A histidine on a helix near the start of the chain marks one side of a binding site on TerB, a tellurite resistance protein from Tenacibaculum. Around it lie hydrophobic helix surfaces, several lysines and a short polar loop. The binder is an antibody Fv.

The target, which may be one domain of the protein: MTEKKFSKHFYIHIAYLFYSLAMVDKKIEIDEKRKIVAIVERSWLETIENKEVIYETLRSLIKEKITSEEAFQKFKAFVIANKEYFTNDTAKKIIKASHSICEAFASKNKSELILLARIHKLLQTNEA

The starting antibody: VH: QVQLVQSGAEVKKPGSSVKVSCKASGYTFSDYPMHWVRQAPGQGLEWIGYIAPKYDTIEYNQKFKDKATITADESTNTAYMELSSLRSEDTAVYYCARISDFHSYWGQGTLVTVSS VL: DIQMTQSPSTLSASVGDRVTITCSASSSVYYLHWYQQKPGKAPKLLIYTTSSRASGVPARFSGSGSGTEFTLTISSLQPDDFATYYCHQMFSFPYTFGQGTKVEVK

Predicted starting complex, target first:
Amino acid sequence: MTEKKFSKHFYIHIAYLFYSLAMVDKKIEIDEKRKIVAIVERSWLETIENKEVIYETLRSLIKEKITSEEAFQKFKAFVIANKEYFTNDTAKKIIKASHSICEAFASKNKSELILLARIHKLLQTNEA
Amino acid sequence: QVQLVQSGAEVKKPGSSVKVSCKASGYTFSDYPMHWVRQAPGQGLEWIGYIAPKYDTIEYNQKFKDKATITADESTNTAYMELSSLRSEDTAVYYCARISDFHSYWGQGTLVTVSS
Amino acid sequence: DIQMTQSPSTLSASVGDRVTITCSASSSVYYLHWYQQKPGKAPKLLIYTTSSRASGVPARFSGSGSGTEFTLTISSLQPDDFATYYCHQMFSFPYTFGQGTKVEVK
Repeated sequence: MTEKKFSKHFYIHIAYLFYSLAMVDKKIEIDEKRKIVAIVERSWLETIENKEVIYETLRSLIKEKITSEEAFQKFKAFVIANKEYFTNDTAKKIIKASHSICEAFASKNKSELILLARIHKLLQTNEA
Repeated sequence: QVQLVQSGAEVKKPGSSVKVSCKASGYTFSDYPMHWVRQAPGQGLEWIGYIAPKYDTIEYNQKFKDKATITADESTNTAYMELSSLRSEDTAVYYCARISDFHSYWGQGTLVTVSS
Repeated sequence: DIQMTQSPSTLSASVGDRVTITCSASSSVYYLHWYQQKPGKAPKLLIYTTSSRASGVPARFSGSGSGTEFTLTISSLQPDDFATYYCHQMFSFPYTFGQGTKVEVK
């Protein structure tokens, strides 16, 4: 199983996904990165090393002003390329965490709901 | 075992088009994207794009968006790439490849030569 | 587009030499892959995700680096290693390769 060997790689792309949700119509501030990391910790019980990867990725995305759509496309490409990482269990955890991200950023706007639907479709179609 | 078998070499005149095929076996064709990569004589590798049938997704390198059309036929496990309005600088070996961050499988390549 | 710049473009070496090839990305890619290609053949994945050897790749091949700077090392060059080497990023569209490094007989 390659998931443990690639946990850094996996969490980089999780950061892209959650950044895309958080940034749909707003900018992420320093304190808001902690909300994302906390949700990941509840979902995967991660090490200090993996938390650092998430923070560094989010910092880079903010600095480079990556758009929500660009970040989502990066996550989508990762899912499509790496089917073996996206078991039914992993997909369910990602979907649950994605809902938590939307709740944490206190948004019910149409753009976030559309993006959530795209995430559901992407991860469910990966289940043949 | 994964195998990608491409159609044979083509010699084409400028202004015409060519369609290269890539038949896949040894895996569930629709589960993985099929990439196209070109290599002009004596030069490096350039990514053209991919098709991911399961996700109804086609991605192009913007450089090739107006040159290449990527399609797939799931019933025959075959990916296609059509090159239009051929010019001499389109002369290259064209590869299909199943690529991830962990594995890659390549076809044998198809030489497309464009000459008057 | 993320430009991948390899150095050197051509390297003349003898069997037994330590060979080092570098790849510089115009922006951070976090990890990259190395391919080996021999004339008339398709590229072959050598190193994936910066430092992991693909199946069947000898231990004399190693990779390292992070961010924008990456290195492929052949600790003791063998006759089978005369080839062209490409770095490759699959982090950001469009996916890009370095220009290549040809390792040839001295």

Antibody residues carry H: for the heavy chain or L: for the light, numbered sequentially along each; target residues have no prefix. Every structure here is computed, as is every verdict on whether binding rises, falls or holds; nothing is measured.

At the start, that histidine, His9, meets L:Tyr31. L:Phe91 lies against Ile12, Tyr16 and Lys74, while H:Pro33, H:Tyr55 and H:Thr57 gather around Ile80. CDR-H3 reaches the loop at Asn82 and Tyr85. Each mutant is compared with the reference, the best design so far.

## A proline in CDR-H2

What comes of changing H:proline 53 to leucine? The mutation is predicted to strengthen binding and enters the reference. Neither residue makes steady contact with the target, but H:Asp31 gains a salt bridge to Lys83. Replacing the rigid proline may let the neighbouring loops settle differently.

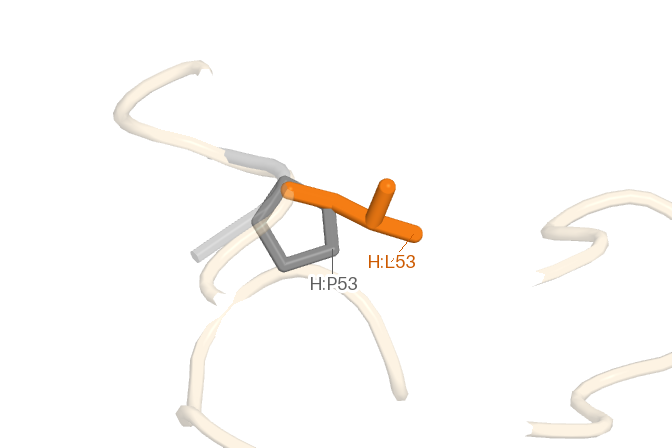
H:proline 53 to leucine, with no target residue near enough to draw; in these close-ups the old side chain is gray, the new one orange and the target blue. The close-ups each come from a single predicted structure, whose polar contacts are dashed; the text counts only contacts that most of the models share.

## Leucine at H:50

How does H:tyrosine 50 to leucine fare? Predicted binding is about the same, so the reference keeps its tyrosine. The ring rests on Ile80, whereas leucine finds no lasting partner. A new hydrogen bond from H:Ser100 to Glu84 may offset that loss.

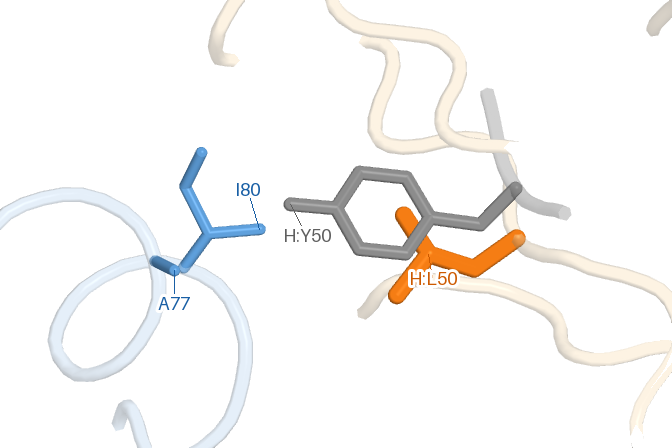
H:tyrosine 50 to leucine, with Ala77 and Ile80.

## Two heavy-chain loops

What if H:proline 33 to isoleucine is paired with H:aspartate 101 to asparagine? The pair is predicted to weaken binding greatly and is dropped. In the reference, the proline touches Ile80 and the aspartate hydrogen-bonds to Asn82 through both backbone and side chain. The mutant cannot be placed reliably on the target, and either mutation could be responsible.

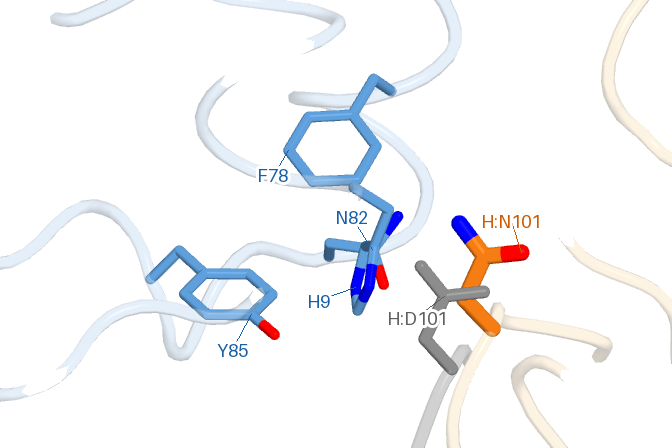
H:aspartate 101 to asparagine, with His9, Phe78, Asn82 and Tyr85.

## Valine at H:50

And H:tyrosine 50 to valine? This is predicted to weaken binding sharply, so tyrosine stays. No dependable complex emerges. Losing the Ile80 contact is an incomplete explanation, since leucine loses it too. Valine is shorter and branches nearer the backbone, so it may support the surrounding loops less well.

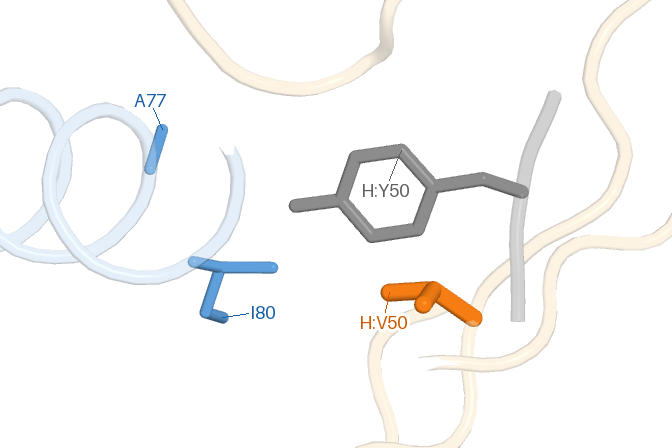
H:tyrosine 50 to valine, with Ala77 and Ile80.

## A serine in CDR-L3

Does L:serine 92 to aspartate make a difference? It is predicted to strengthen binding, and the reference takes it on. Serine only grazes Lys74, while aspartate forms a salt bridge with it, a likely source of the gain. H:Ser100 also picks up a hydrogen bond to Glu84, and H:Asp101 bonds to His9 and Tyr85, although L:Thr49 slips off His9.

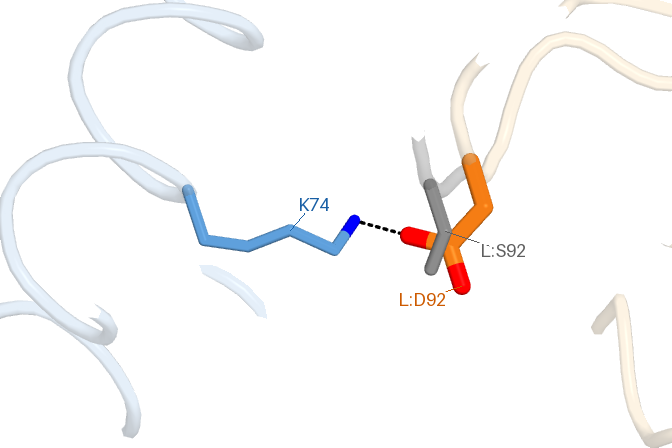
L:serine 92 to aspartate, with Lys74.

## Neighbours in CDR-H2

What happens with H:tyrosine 55 to leucine plus H:aspartate 56 to glycine? A large loss of binding is predicted, and neither is kept. The tyrosine spans Ile80 and Leu122, the aspartate has no steady target contact, and the mutant has no trustworthy placement. Leucine may be a poor substitute for the flat ring, or glycine may loosen the loop.

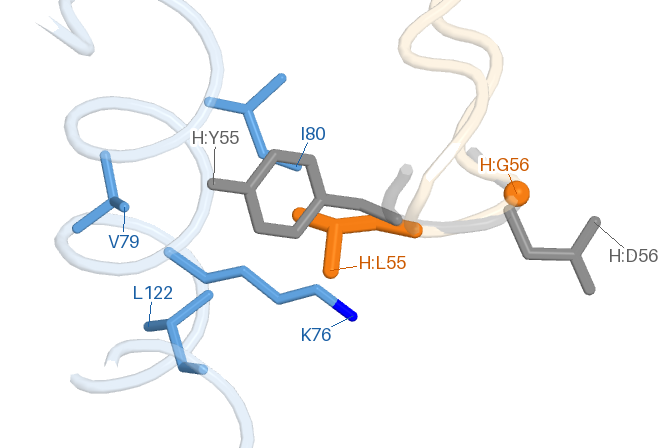
H:tyrosine 55 to leucine and H:aspartate 56 to glycine, laid onto the reference pose, with Lys76, Val79, Ile80 and Leu122.

## One mutation in each chain

How about H:serine 100 to asparagine with L:tyrosine 31 to aspartate? Together they are predicted to strengthen binding, and both join the reference. Asparagine keeps serine's hydrogen bond to Glu84 and adds one to the backbone of Ala81. L:Asp31 stays against His9, as the tyrosine does, and also bonds to it through its own backbone.

Farther off, H:Lys54 and H:Tyr55 bond to the backbones of Ala128 and Asn126, respectively, while H:Thr57 loses its packing on Ile80 and L:Phe91 leaves His9. Better polar pairing plausibly helps, but the credit cannot be divided.

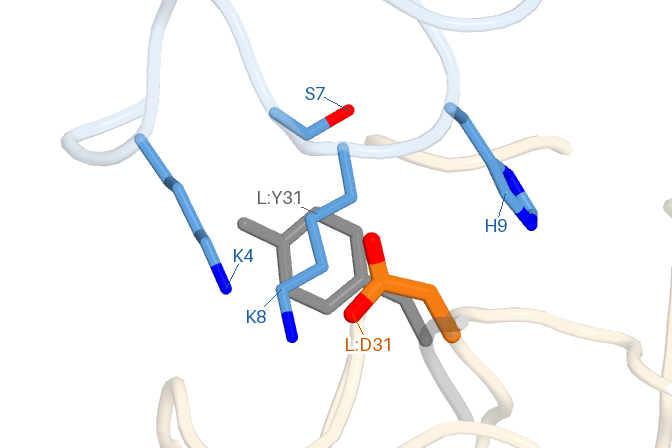
L:tyrosine 31 to aspartate, with Lys4, Ser7, Lys8 and His9.

## CDR-H3 and CDR-L2

What follows from H:aspartate 101 to asparagine alongside L:serine 51 to threonine? This mutant is predicted to weaken binding and is set aside. Asparagine still bonds to Asn82 and gains a backbone link to Ala81, but lacks aspartate's hydrogen bonds to His9 and Tyr85. CDR-H2 also loses its backbone partners at Asn126 and Ala128.

The threonine merely gives up a faint touch on Lys4. That points toward the lost carboxylate, which accepts hydrogen bonds at both oxygens, though the mutation is not tested alone.

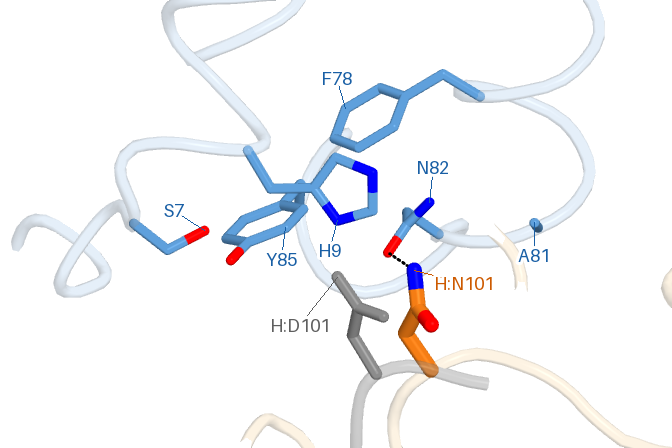
H:aspartate 101 to asparagine, with Ser7, His9, Phe78, Ala81, Asn82 and Tyr85.

## A phenylalanine in CDR-L3

Where does L:phenylalanine 91 to glutamate lead? It is predicted to weaken binding, so phenylalanine remains. Glutamate makes a salt bridge with Lys74 and a hydrogen bond to Tyr16, but surrenders the ring's packing on Ile12, His13 and Lys74 and the backbone bond to that lysine. L:Val29 also loses its bond to His9, and H:Tyr50 leaves Ile80. With L:Asp92 already pairing with Lys74, covering this patch seems worth more than another charge.

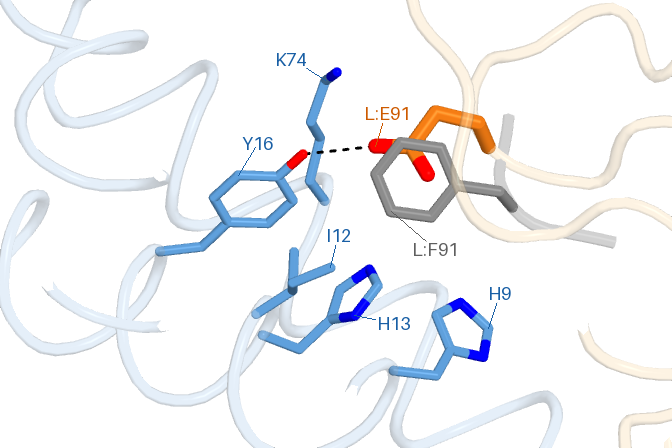
L:phenylalanine 91 to glutamate, with His9, Ile12, His13, Tyr16 and Lys74.

## Two tyrosines

What is the effect of H:tyrosine 55 to histidine and L:tyrosine 30 to glycine? The combination is predicted to strengthen binding and becomes the reference. Histidine keeps a ring against Ile80, Thr125 and Asn126, but gives up Leu122 and the hydrogen bonds to Asn126. Glycine trades packing on Ile12 for glancing contact with Lys8, His9 and Ile12.

These losses do not explain the gain. H:Asp101 now packs against His9, so perhaps less bulk lets the antibody seat better.

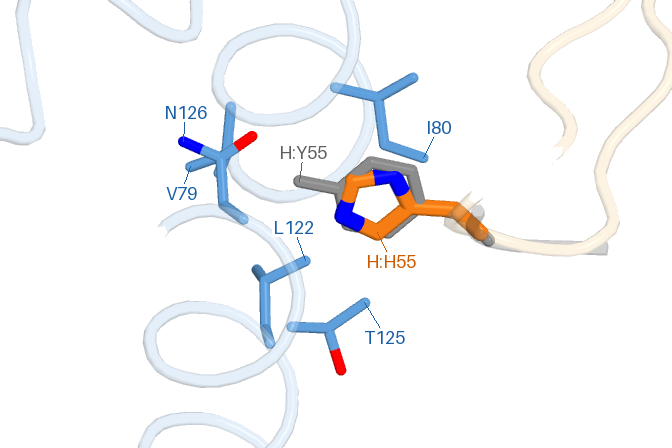
H:tyrosine 55 to histidine, with Val79, Ile80, Leu122, Thr125 and Asn126.

## Returning to H:33 and H:101

How do H:proline 33 to glutamine and H:aspartate 101 to leucine perform? Predicted binding falls steeply, and both are discarded. No credible complex is found. Leucine cannot make aspartate's side-chain bonds to His9 and Tyr85, and glutamine puts a flexible polar group beside Ile80. Both mutants that replace H:Pro33 lack a reliable pose, but both also alter H:Asp101, so the proline's role stays uncertain.

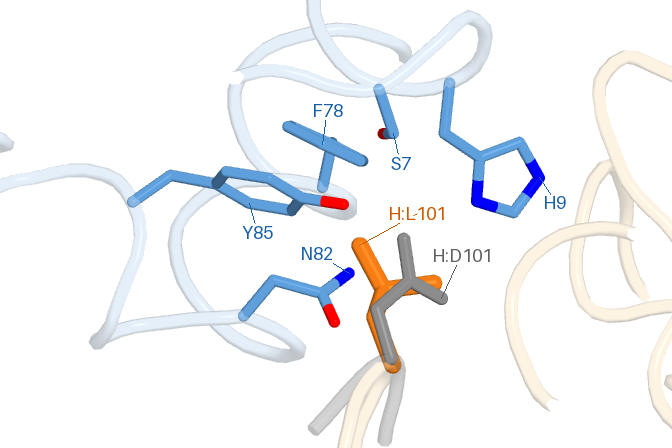
H:aspartate 101 to leucine, laid onto the reference pose, with Ser7, His9, Phe78, Asn82 and Tyr85.

## Two light-chain loops

What about L:serine 52 to phenylalanine with L:aspartate 92 to proline? They are predicted to weaken binding substantially and go no further. The phenylalanine reaches Lys4, a contact serine lacks, but proline loses the Lys74 salt bridge. Next door, L:Phe91 gains Tyr16 while losing its packing and backbone bond to Lys74. Proline may both remove a useful charge and distort the loop.

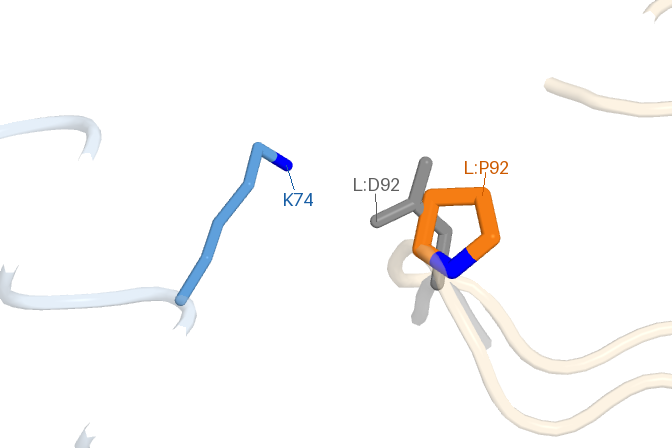
L:aspartate 92 to proline, with Lys74.

## CDR-H2 and CDR-H3

What does H:threonine 57 to leucine do together with H:asparagine 100 to glutamate? The mutant is predicted to weaken binding severely, leaving the reference unchanged. The antibody shifts on the target: H:57 goes from skimming Ile80 to lying on Val37, and H:100 exchanges its bonds to Ala81 and Glu84 for faint contact with Glu41 and Arg42. H:His55 leaves Thr125 and Asn126. Glutamate cannot donate hydrogen bonds as asparagine does and would repel Glu84, which may drive the move.

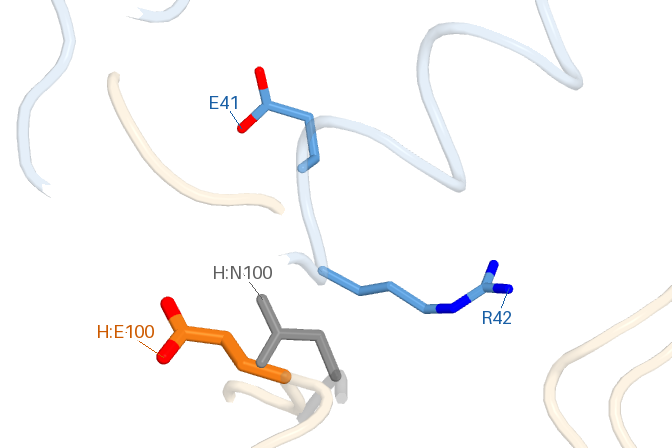
H:asparagine 100 to glutamate, with the reference laid onto the mutant's pose, near Glu41 and Arg42.

## CDR-H1 and CDR-H2

How does the design respond to H:tyrosine 32 to arginine and H:alanine 52 to tyrosine? Much weaker binding is predicted, and the pair is rejected. The original tyrosine leans on Lys83 and the alanine just brushes Ile80; the mutant settles into no convincing position. Arginine could repel Lys83, and the new tyrosine could crowd Ile80.

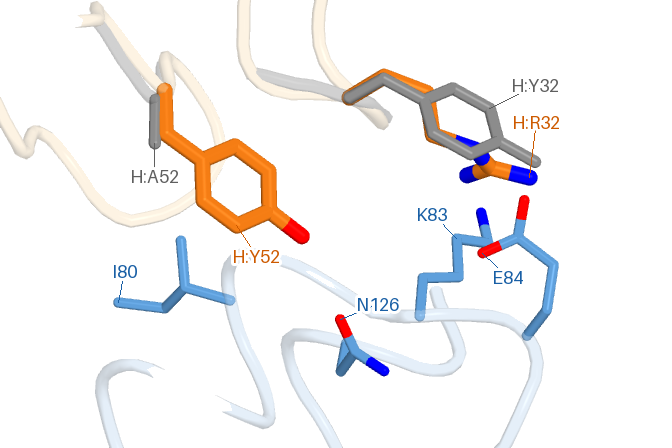
H:tyrosine 32 to arginine and H:alanine 52 to tyrosine, laid onto the reference pose, with Ile80, Lys83, Glu84 and Asn126.

## A pair of tryptophans

What results from H:phenylalanine 102 to tryptophan and L:aspartate 31 to tryptophan? This is predicted to weaken binding markedly, and neither is adopted. H:Trp102 keeps Glu84 and Tyr85 and adds Lys4. L:Trp31 touches Ser7, His9 and Tyr85 and bonds to His9, but loses aspartate's bonds to the backbone of Lys8 and His9. H:Asp101 no longer packs on His9, nor L:Thr49 on Ser7. The larger rings may displace better-fitting contacts.

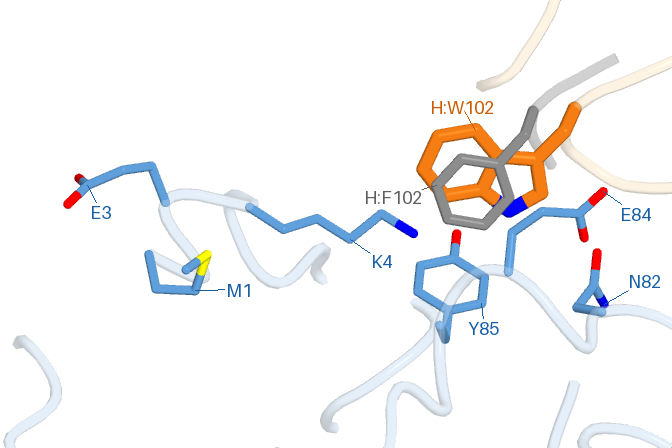
H:phenylalanine 102 to tryptophan, with Met1, Glu3, Lys4, Asn82, Glu84 and Tyr85.

## What TerB asks of a binder

The best design carries H:Leu53, H:His55, H:Asn100, L:Gly30, L:Asp31 and L:Asp92. It is predicted to bind far more strongly than the start, with a confidently modelled interface.

Its sequence: VH: QVQLVQSGAEVKKPGSSVKVSCKASGYTFSDYPMHWVRQAPGQGLEWIGYIALKHDTIEYNQKFKDKATITADESTNTAYMELSSLRSEDTAVYYCARINDFHSYWGQGTLVTVSS VL: DIQMTQSPSTLSASVGDRVTITCSASSSVGDLHWYQQKPGKAPKLLIYTTSSRASGVPARFSGSGSGTEFTLTISSLQPDDFATYYCHQMFDFPYTFGQGTKVEVK

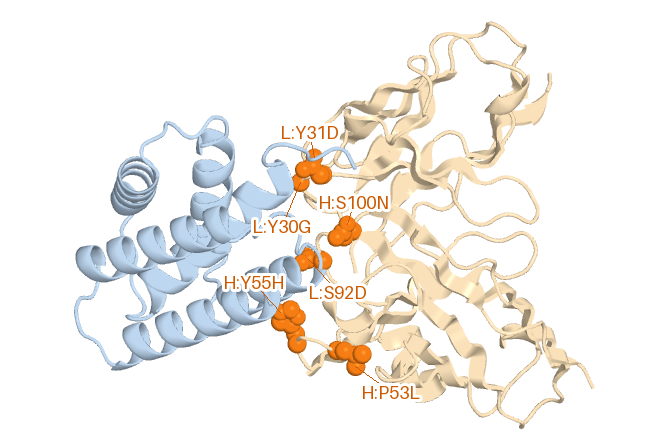
The whole final complex, with the target pale blue, the antibody pale orange and side chains that differ from the start as orange spheres.

The predictions favor compact polar groups matched to particular partners: aspartate at L:92 for Lys74, at H:31 for Lys83, at H:101 between His9 and Tyr85, and at L:31 for the backbone of Lys8 and His9. At H:100 they favor a neutral hydrogen-bond donor for Ala81 and Glu84.

Rings supply much of the packing. L:Phe91 covers Ile12 and His13, H:Phe102 lies on Glu84 and Tyr85, and H:Pro33, H:Tyr50 and H:His55 surround Ile80.

The clearest things to avoid, by these predictions, are glutamate at L:91 and valine at H:50. Paired mutations also caution against like charges facing Glu84 or Lys83, proline at L:92, replacing H:Pro33 or H:Asp101, and extra bulk at H:52, H:102 or L:31.